The target was a bacterial (S)-ureidoglycine aminohydrolase cupin domain-containing protein.

Target sequence: MKDVYIRKPNDKERRLLESCPIWEHEPAQWDAEYDERCETCLIIEGTAVVSGSDGQTYAFTRGDLVTFRPNMSCVWKVLEKIRKHYLFDMDTDEHSASS

Starting nanobody, numbered sequentially: QWQLVESGGGLVQAGGSLRLSCTASGFTYRILAMGWYRQTAGNEREWVAFISTRGSTIYADSVKGRFTISRDNAKNTVYLQMNSLKPEDTAVYYCAALTVDDPDPDRDVYEYWGQGTPVTVSS

Modelled complex:
């Protein structure tokens, strides 16, 4: 199971996330700890790289839909000033139960 | 075939300066950023500084204000100017390139390292 999922949003997802708050950060690197909530983001500006505890490195940029697993430990590296919409516990097809 | 060619390491007294350089060639994947890691014996490799292809820079707290990373786009080369060197800066310095394999949905990111260049700072 990957720590970070990256894909393009569909139109419904884009419209939903565009109504959500924006977070932004200047270029920097830090250690991050995610809480029990699952965060889904729409990247609207910049580029960042996340190195997860799963041993993988993920890059994302403007136009990407990015989902971070709950309770993940990682290293964030912002390469260009990032701006993203975010929403916690968004229902995505990747997390749908078959029941 | 891709290459990362490092130079500029060596022995220097505390308070001194060194300038590292790294030239990238032969990469078929898009380079997102280049920079430096360092490693001391028995420890994990730690990041030092990175510069994006658009010129944005980041520095580890332990080197901020003393080290400067820069790039020469014409030569596809990055430089690490290391000033006010301390014995704690003694390490093997690895040039690194962060690349992305494909713009498709399975965007894989790979990190490449050079062979490393030793830096020794004597007291």
């Amino acid at each position: 199971m990957k720590d970070v999922y990256i894909r393009k949003p569909n139109d419904k997802e884009r419209r939903l996330l565009e109504s959500c708050p924006i977070w932004e950060h200047e270029p920097a690197q830090w250690d991050a700890e995610y809480d029990e909530r699952c965060e889904t983001c729409l990247i609207i500006e910049g580029t960042a790289v996340v190195s997860g505890s799963d041993g993988q490195t993920y890059a994302f940029t403007r136009g990407d839909l990015v989902t971070f697993r709950p309770n993940m430990s990682c290293v964030w590296k912002v390469l260009e000033k990032i701006r993203k919409h975010y929403l916690f516990d968004m229902d995505t097809d990747e997390h749908s139960a078959s029941s | 075939q891709w290459q990362l060619v490092e130079s500029g390491g060596g022995l220097v007294q505390a308070g001194g300066s060194l300038r590292l350089s790294c030239t990238a060639s032969g990469f078929t994947y898009r380079i997102l950023a280049m920079g430096w890691y360092r490693q001391t014996a028995g420890n994990e490799r730690e990041w030092v500084a990175f510069i994006s292809t658009r010129g944005s820079t980041i520095y580890a707290d332990s080197v901020k204000g003393r080290f400067t990373i820069s790039r020469d786009n014409a030569k596809n080369t990055v430089y690490l100017q290391m000033n006010s060197l301390k014995p704690e800066d003694t390490a093997v310095y690895y040039c690194a390139a962060l690349t992305v394999d494909d713009p498709d949905p399975d965007r894989d990111v790979y990190e490449y390292w050079g062979q490393g260049t030793p830096v020794t700072v004597s007291s």

Nothing was measured at the bench: all structures and changes in binding are a model's predictions.

## Candidate 1: Asp106 and Asp108

With glutamate in place of Asp106 and isoleucine in place of Asp108, both in CDR3, the nanobody was predicted to bind far better. Neither aspartate had held a steady contact, whereas Glu106 formed a salt bridge with target Lys2 and Ile108 packed against target Tyr58. Glutamate's longer reach and isoleucine's nonpolar surface plausibly suited these partners. Nearby, binder Arg107 gained packing on target Ile6, and binder Arg107 and Val109 formed backbone hydrogen bonds with target Ala59 and Thr57, respectively. This design became the baseline.

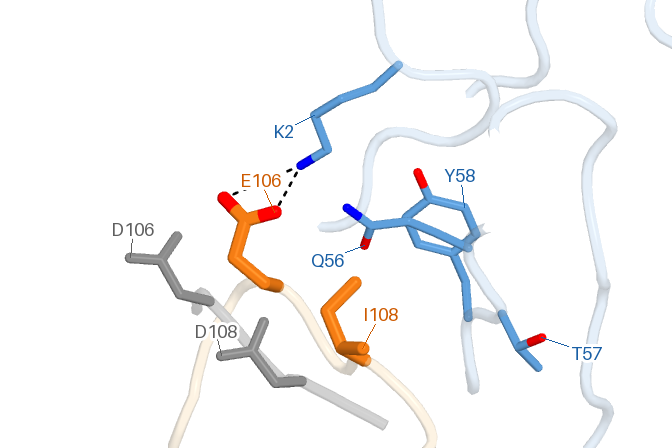
Glutamate in place of Asp106 and isoleucine in place of Asp108 (old side chains gray, new orange), with target Lys2 and Tyr58 in blue. These views use one predicted model apiece and draw its polar contacts as dashes; the text goes by what most predictions agree on, which may be fewer bonds.

## Candidate 2: Thr57 and Val109

Phenylalanine in place of Thr57 in CDR2 and isoleucine in place of Val109 in CDR3 greatly reduced predicted binding. Binder Thr57 had only grazed target Pro27, while Val109 had rested against target Thr57, Tyr58 and Ala59. The larger side chains may have crowded the interface, but no reliable complex emerged to show it.

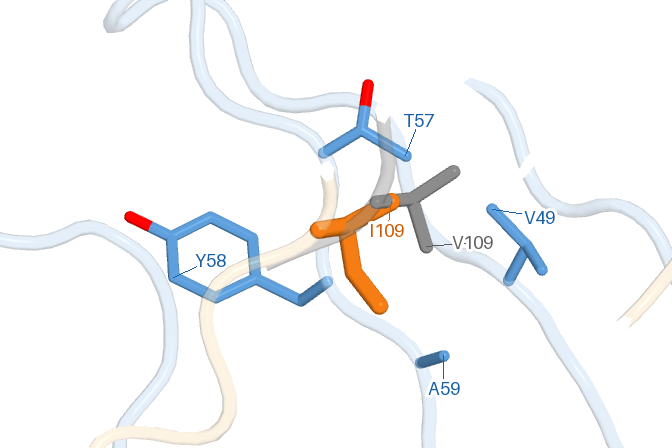
Isoleucine in place of Val109, beside target Thr57, Tyr58 and Ala59.

## Candidate 3: Ser56 and Glu106

With valine in place of Ser56 in CDR2 and tyrosine in place of Glu106 in CDR3, the modelled interaction got much weaker. Valine packed against target Pro27 and Leu79 but lacked serine's hydrogen bonds to the target's Leu79 backbone and Glu80. Tyrosine gave up the salt bridge to target Lys2. Target Glu80 also lost its hydrogen bond with binder Ser52, and its new salt bridge with binder Arg54 apparently could not compensate.

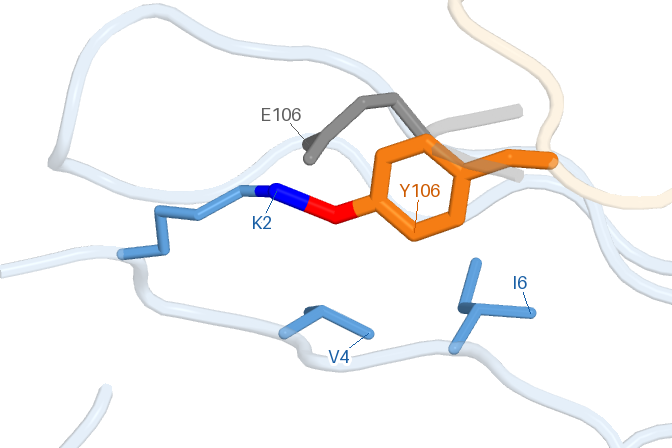
Tyrosine in place of Glu106, near target Lys2 and Ile6.

## Candidate 4: Ile58 and Val100

Valine in place of Ile58 in CDR2, with isoleucine in place of Val100 in CDR3, was expected to hurt considerably. One carbon shorter, Val58 still met target Pro27 and Ala28 but no longer reached Lys77. Position 100 only brushed target Ala59 either way, making the lost packing the likelier cause.

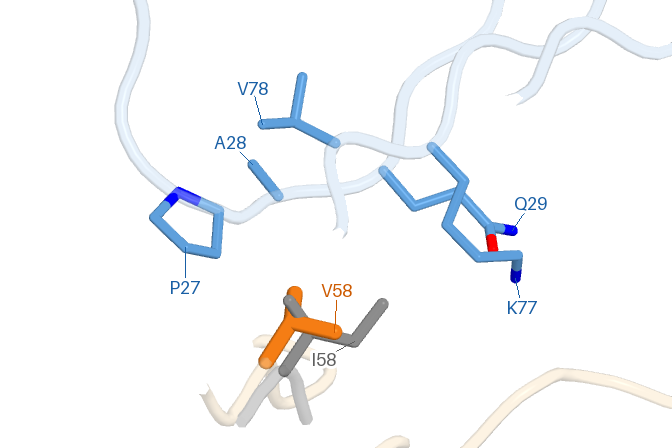
Valine in place of Ile58, with target Pro27, Ala28 and Lys77.

## Candidate 5: Ser52 and Arg54

Asparagine in place of Ser52 and proline in place of Arg54, both in CDR2, were predicted to diminish binding sharply. Serine had packed against target Leu79 and hydrogen-bonded to Glu80, against which the arginine also lay. The variant could not be placed confidently; asparagine may have been too large, or proline may have distorted the loop.

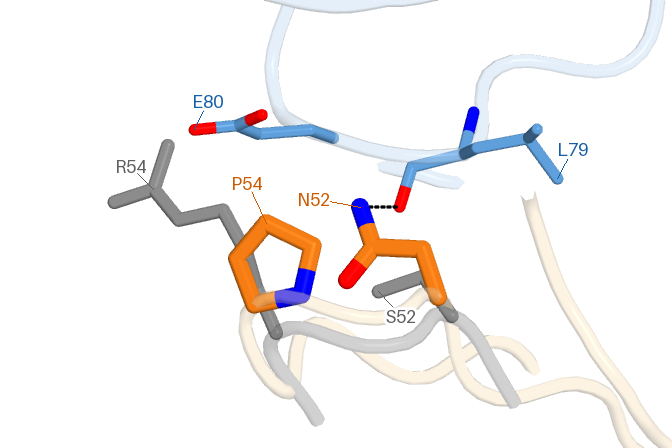
Asparagine in place of Ser52 and proline in place of Arg54, by target Leu79 and Glu80.

## Candidate 6: Thr57 and Arg107

A nanobody with isoleucine in place of both Thr57 in CDR2 and Arg107 in CDR3 was predicted to bind far worse. The threonine had made little contact, but the arginine had engaged the target through Ile6, the Ala59 backbone and a salt bridge to Asp64, despite lying near positively charged Lys8. Its loss seemed the likelier cause, though the new binding geometry was uncertain.

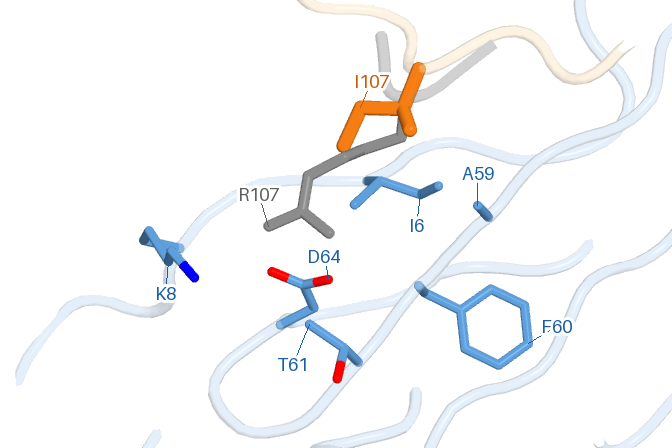
Isoleucine in place of Arg107, among target Ile6, Lys8, Ala59 and Asp64.

## Candidate 7: Leu98 and Val100

Glutamate in place of Leu98 and isoleucine in place of Val100, both in CDR3, left predicted binding essentially unchanged. Glu98 kept leucine's packing against target Lys77 and added a salt bridge, while Ile100 still skimmed target Ala59. The cost of stripping water from the charges may have offset their attraction. Neither substitution was carried forward from this candidate.

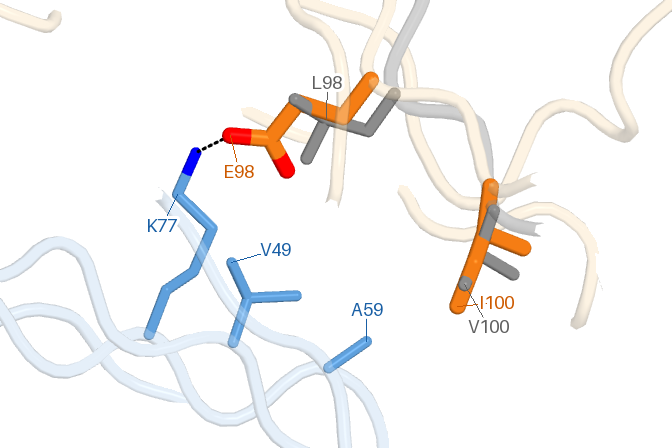
Glutamate in place of Leu98 and isoleucine in place of Val100, with target Ala59 and Lys77.

## Candidate 8: Leu32 and Ser52

Threonine in place of Leu32 in CDR1 and proline in place of Ser52 in CDR2 made the modelled interaction much weaker. Both original residues had leaned on target Leu79, and proline has no hydroxyl to replace serine's bond to target Glu80. Without a dependable structure, either loss remained a possible explanation.

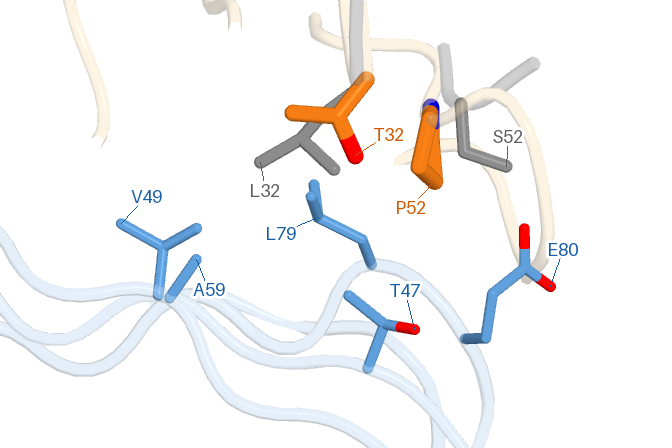
Threonine in place of Leu32 and proline in place of Ser52, overlaid on the baseline pose near target Leu79 and Glu80.

## Candidate 9: Arg54 and Pro105

With serine in place of Arg54 in CDR2 and alanine in place of Pro105 in CDR3, predicted binding was reduced. Position 54 exchanged packing against target Glu80 for a hydrogen bond, while position 105 stayed at the fringe of target Ile6. Arginine's length and positive charge may have suited Glu80 better, or proline may have steadied CDR3.

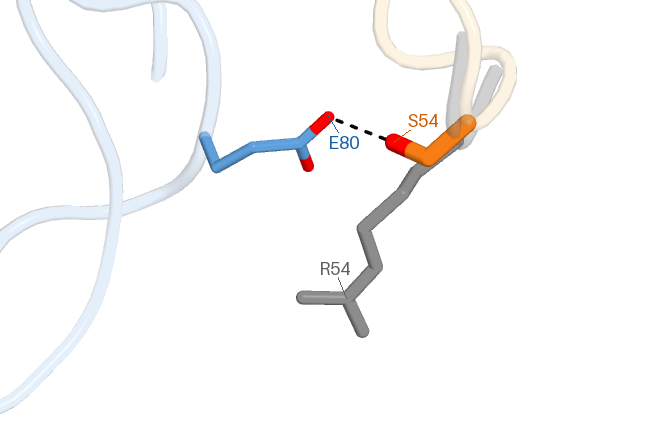
Serine in place of Arg54, beside target Glu80.

## Candidate 10: Ile58 and Pro105

Valine in place of Ile58 in CDR2, now with glutamate in place of Pro105 in CDR3, was predicted to diminish binding greatly. Target Lys77 lost packing from both binder position 58 and Leu98, and Glu105 merely grazed target Ile6 and Arg7. This second large loss with Val58 strengthened the inference that valine was too small.

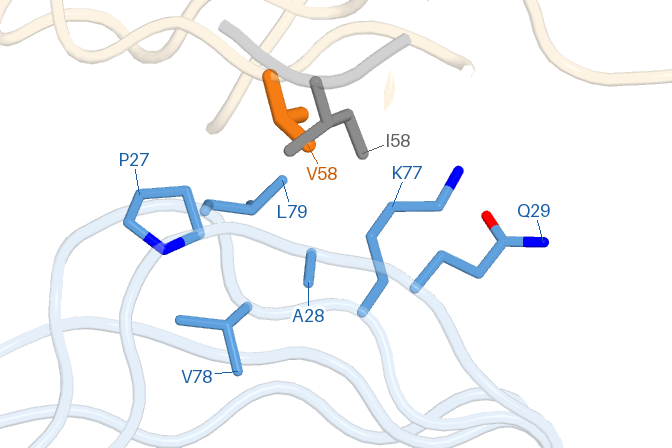
Valine in place of Ile58, near target Pro27, Ala28 and Lys77.

## Candidate 11: Val100 and Pro103

Isoleucine in place of Val100 and glycine in place of Pro103, both in CDR3, improved predicted binding. Their own contacts did not explain why: Ile100 only brushed target Ala59, and position 103 had no steady partner before or after. Glycine's flexibility may have let the loop resettle, since binder Ile108 gained packing against target Gln56. Binder Arg107 lost both its unfavorable approach to target Lys8 and its salt bridge to Asp64, and binder Leu32 loosened from target Leu79. Both substitutions joined the baseline.

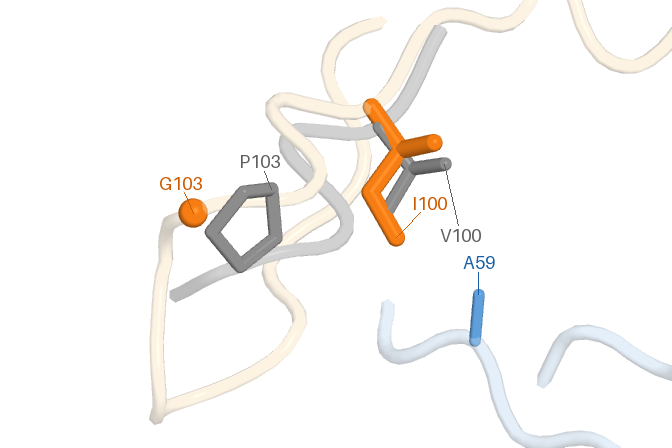
Isoleucine in place of Val100 and glycine in place of Pro103, with target Ala59.

## Candidate 12: Glu106 and Ile108

In CDR3, serine in place of Glu106 and aspartate in place of Ile108 were expected to hurt substantially. Glu106 had only light contacts in the new baseline, and serine held none steadily. Aspartate surrendered isoleucine's packing against target Gln56 and Tyr58, suggesting that this surface preferred a nonpolar partner. Binder Ser52 also lost its packing on target Leu79.

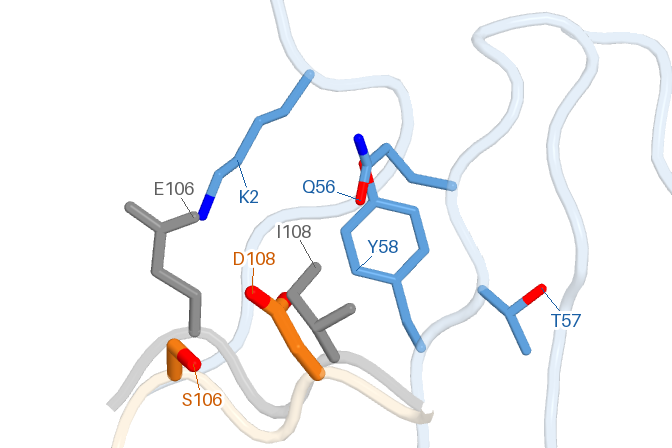
Serine in place of Glu106 and aspartate in place of Ile108, near target Lys2, Gln56 and Tyr58.

## Candidate 13: Ser56 and Arg107

Given tyrosine in place of Ser56 in CDR2 and valine in place of Arg107 in CDR3, the nanobody was predicted to bind much worse. Valine preserved the contacts with target Ile6 and Ala59. Tyrosine lay against target Pro27 and Glu80 without serine's hydrogen bond, and binder Ser52 lost its hold on target Leu79 and Glu80. The bulky ring probably disturbed this polar cluster.

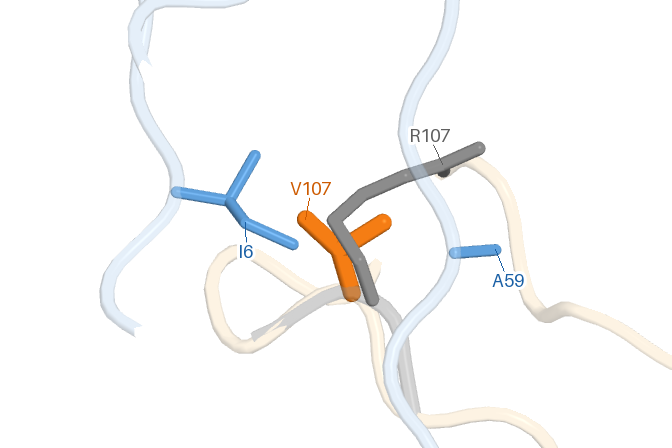
Valine in place of Arg107, with target Ile6 and Ala59.

## Candidate 14: Leu32 and Arg107

Lysine in place of both Leu32 in CDR1 and Arg107 in CDR3 sharply reduced predicted binding. Leu32 had lightly touched target Val49, Ala59 and Leu79, a nonpolar patch likely to disfavor a charge. Arginine's contacts with target Ile6 and Ala59 may also have suffered, but the complex was too uncertain to tell.

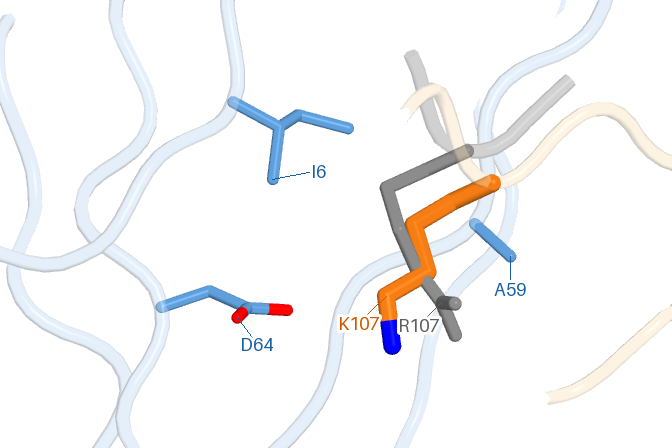
Lysine in place of Arg107, near target Ile6, Ala59 and Asp64.

## Candidate 15: Ser56 and Ile108

With tyrosine in place of Ser56 in CDR2 and glutamate in place of Ile108 in CDR3, the modelled interaction got far weaker. Target Glu80 again lost both serine hydrogen bonds, and Glu108 only skimmed target Gln56 and Tyr58, where isoleucine had packed. Binder Arg107 regained its salt bridge to target Asp64, as it had in candidate 12, without rescuing either design.

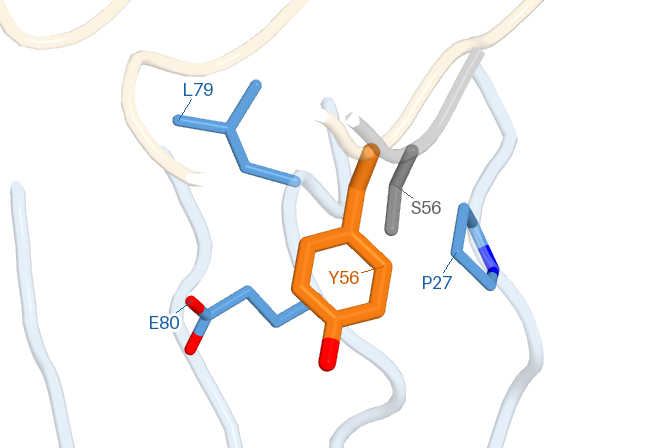
Tyrosine in place of Ser56, beside target Pro27, Leu79 and Glu80.

## Candidate 16: Phe50 and Ile58

Methionine in place of Phe50 and tyrosine in place of Ile58, both in CDR2, left predicted binding about the same. Position 50 remained marginal. Tyr58 kept contact with target Pro27 and Ala28, adding packing and a hydrogen bond to Gln29. Target Lys77 lost packing from binder positions 58 and 98 but gained a hydrogen bond from binder Tyr37. Gains and losses seemingly balanced, and the baseline stood.

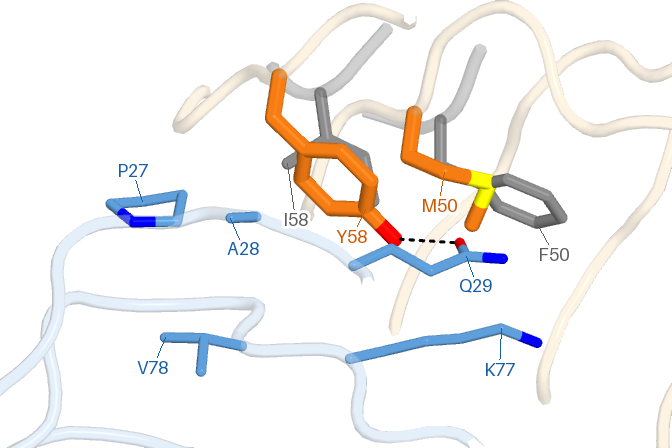
Methionine in place of Phe50 and tyrosine in place of Ile58, with target Pro27, Gln29 and Lys77.

## Candidate 17: Glu106 and Arg107

Valine in place of Glu106 and methionine in place of Arg107, both in CDR3, were predicted to diminish binding severely. Methionine retained the contacts with target Ile6 and Ala59, valine grazed target Lys2, and binder Ser52 lost packing on target Leu79. These modest changes did not fully explain so large a drop.

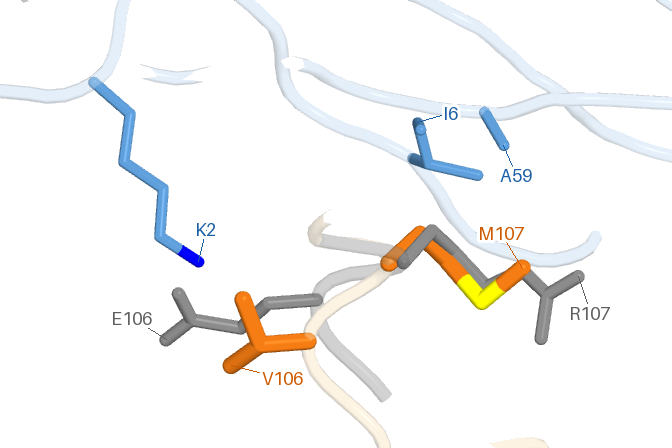
Valine in place of Glu106 and methionine in place of Arg107, near target Lys2, Ile6 and Ala59.

## Candidate 18: Ser52 and Val109

Histidine in place of Ser52 in CDR2 and asparagine in place of Val109 in CDR3 were expected to hurt greatly. No trustworthy arrangement emerged. Histidine may have overfilled serine's space by target Leu79 and Glu80, while polar asparagine may have poorly replaced valine against target Thr57, Tyr58 and Ala59.

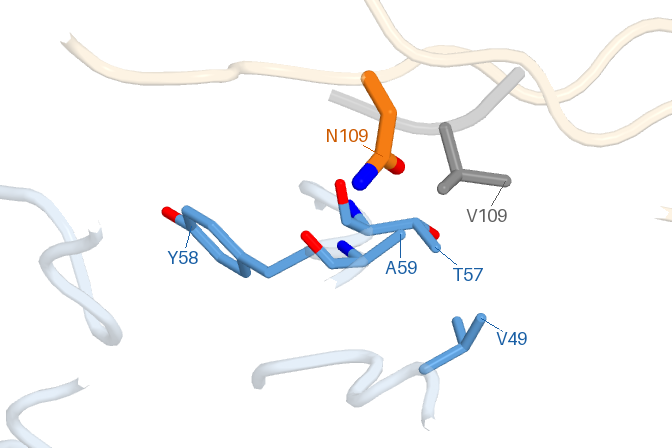
Asparagine in place of Val109, beside target Thr57, Tyr58 and Ala59.

## What the predictions favored

Candidate 11 was the best overall, predicted to bind far better than the start through a confidently modelled interface. It carried Ile100, Gly103, Glu106 and Ile108.

Final sequence: QWQLVESGGGLVQAGGSLRLSCTASGFTYRILAMGWYRQTAGNEREWVAFISTRGSTIYADSVKGRFTISRDNAKNTVYLQMNSLKPEDTAVYYCAALTIDDGDPERIVYEYWGQGTPVTVSS

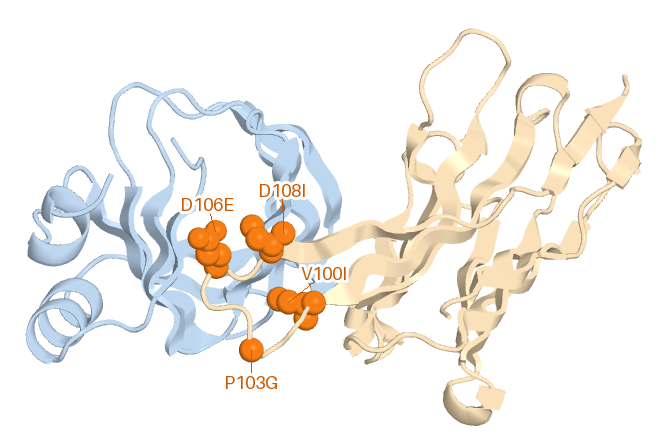
The whole final complex, with the target pale blue, the binder pale orange and the substituted side chains as orange spheres.

Because substitutions came in pairs, individual preferences remained inferences. In CDR3, the predictions favored nonpolar Ile108 and Val109 against the target strand from Gln56 to Ala59, secured by backbone hydrogen bonds from binder positions 107 and 109. They also favored keeping Glu106 and Arg107, together with the Ile100 and Gly103 pair.

In CDR2, they favored small hydrogen-bonding serines at 52 and 56, and arginine at 54, around target Leu79 and Glu80. Binder position 58 appeared to need enough bulk to span from target Pro27 to Lys77 or Gln29. The changes to avoid were larger residues or proline at the two serines, valine at binder position 58, and a negative charge at 108.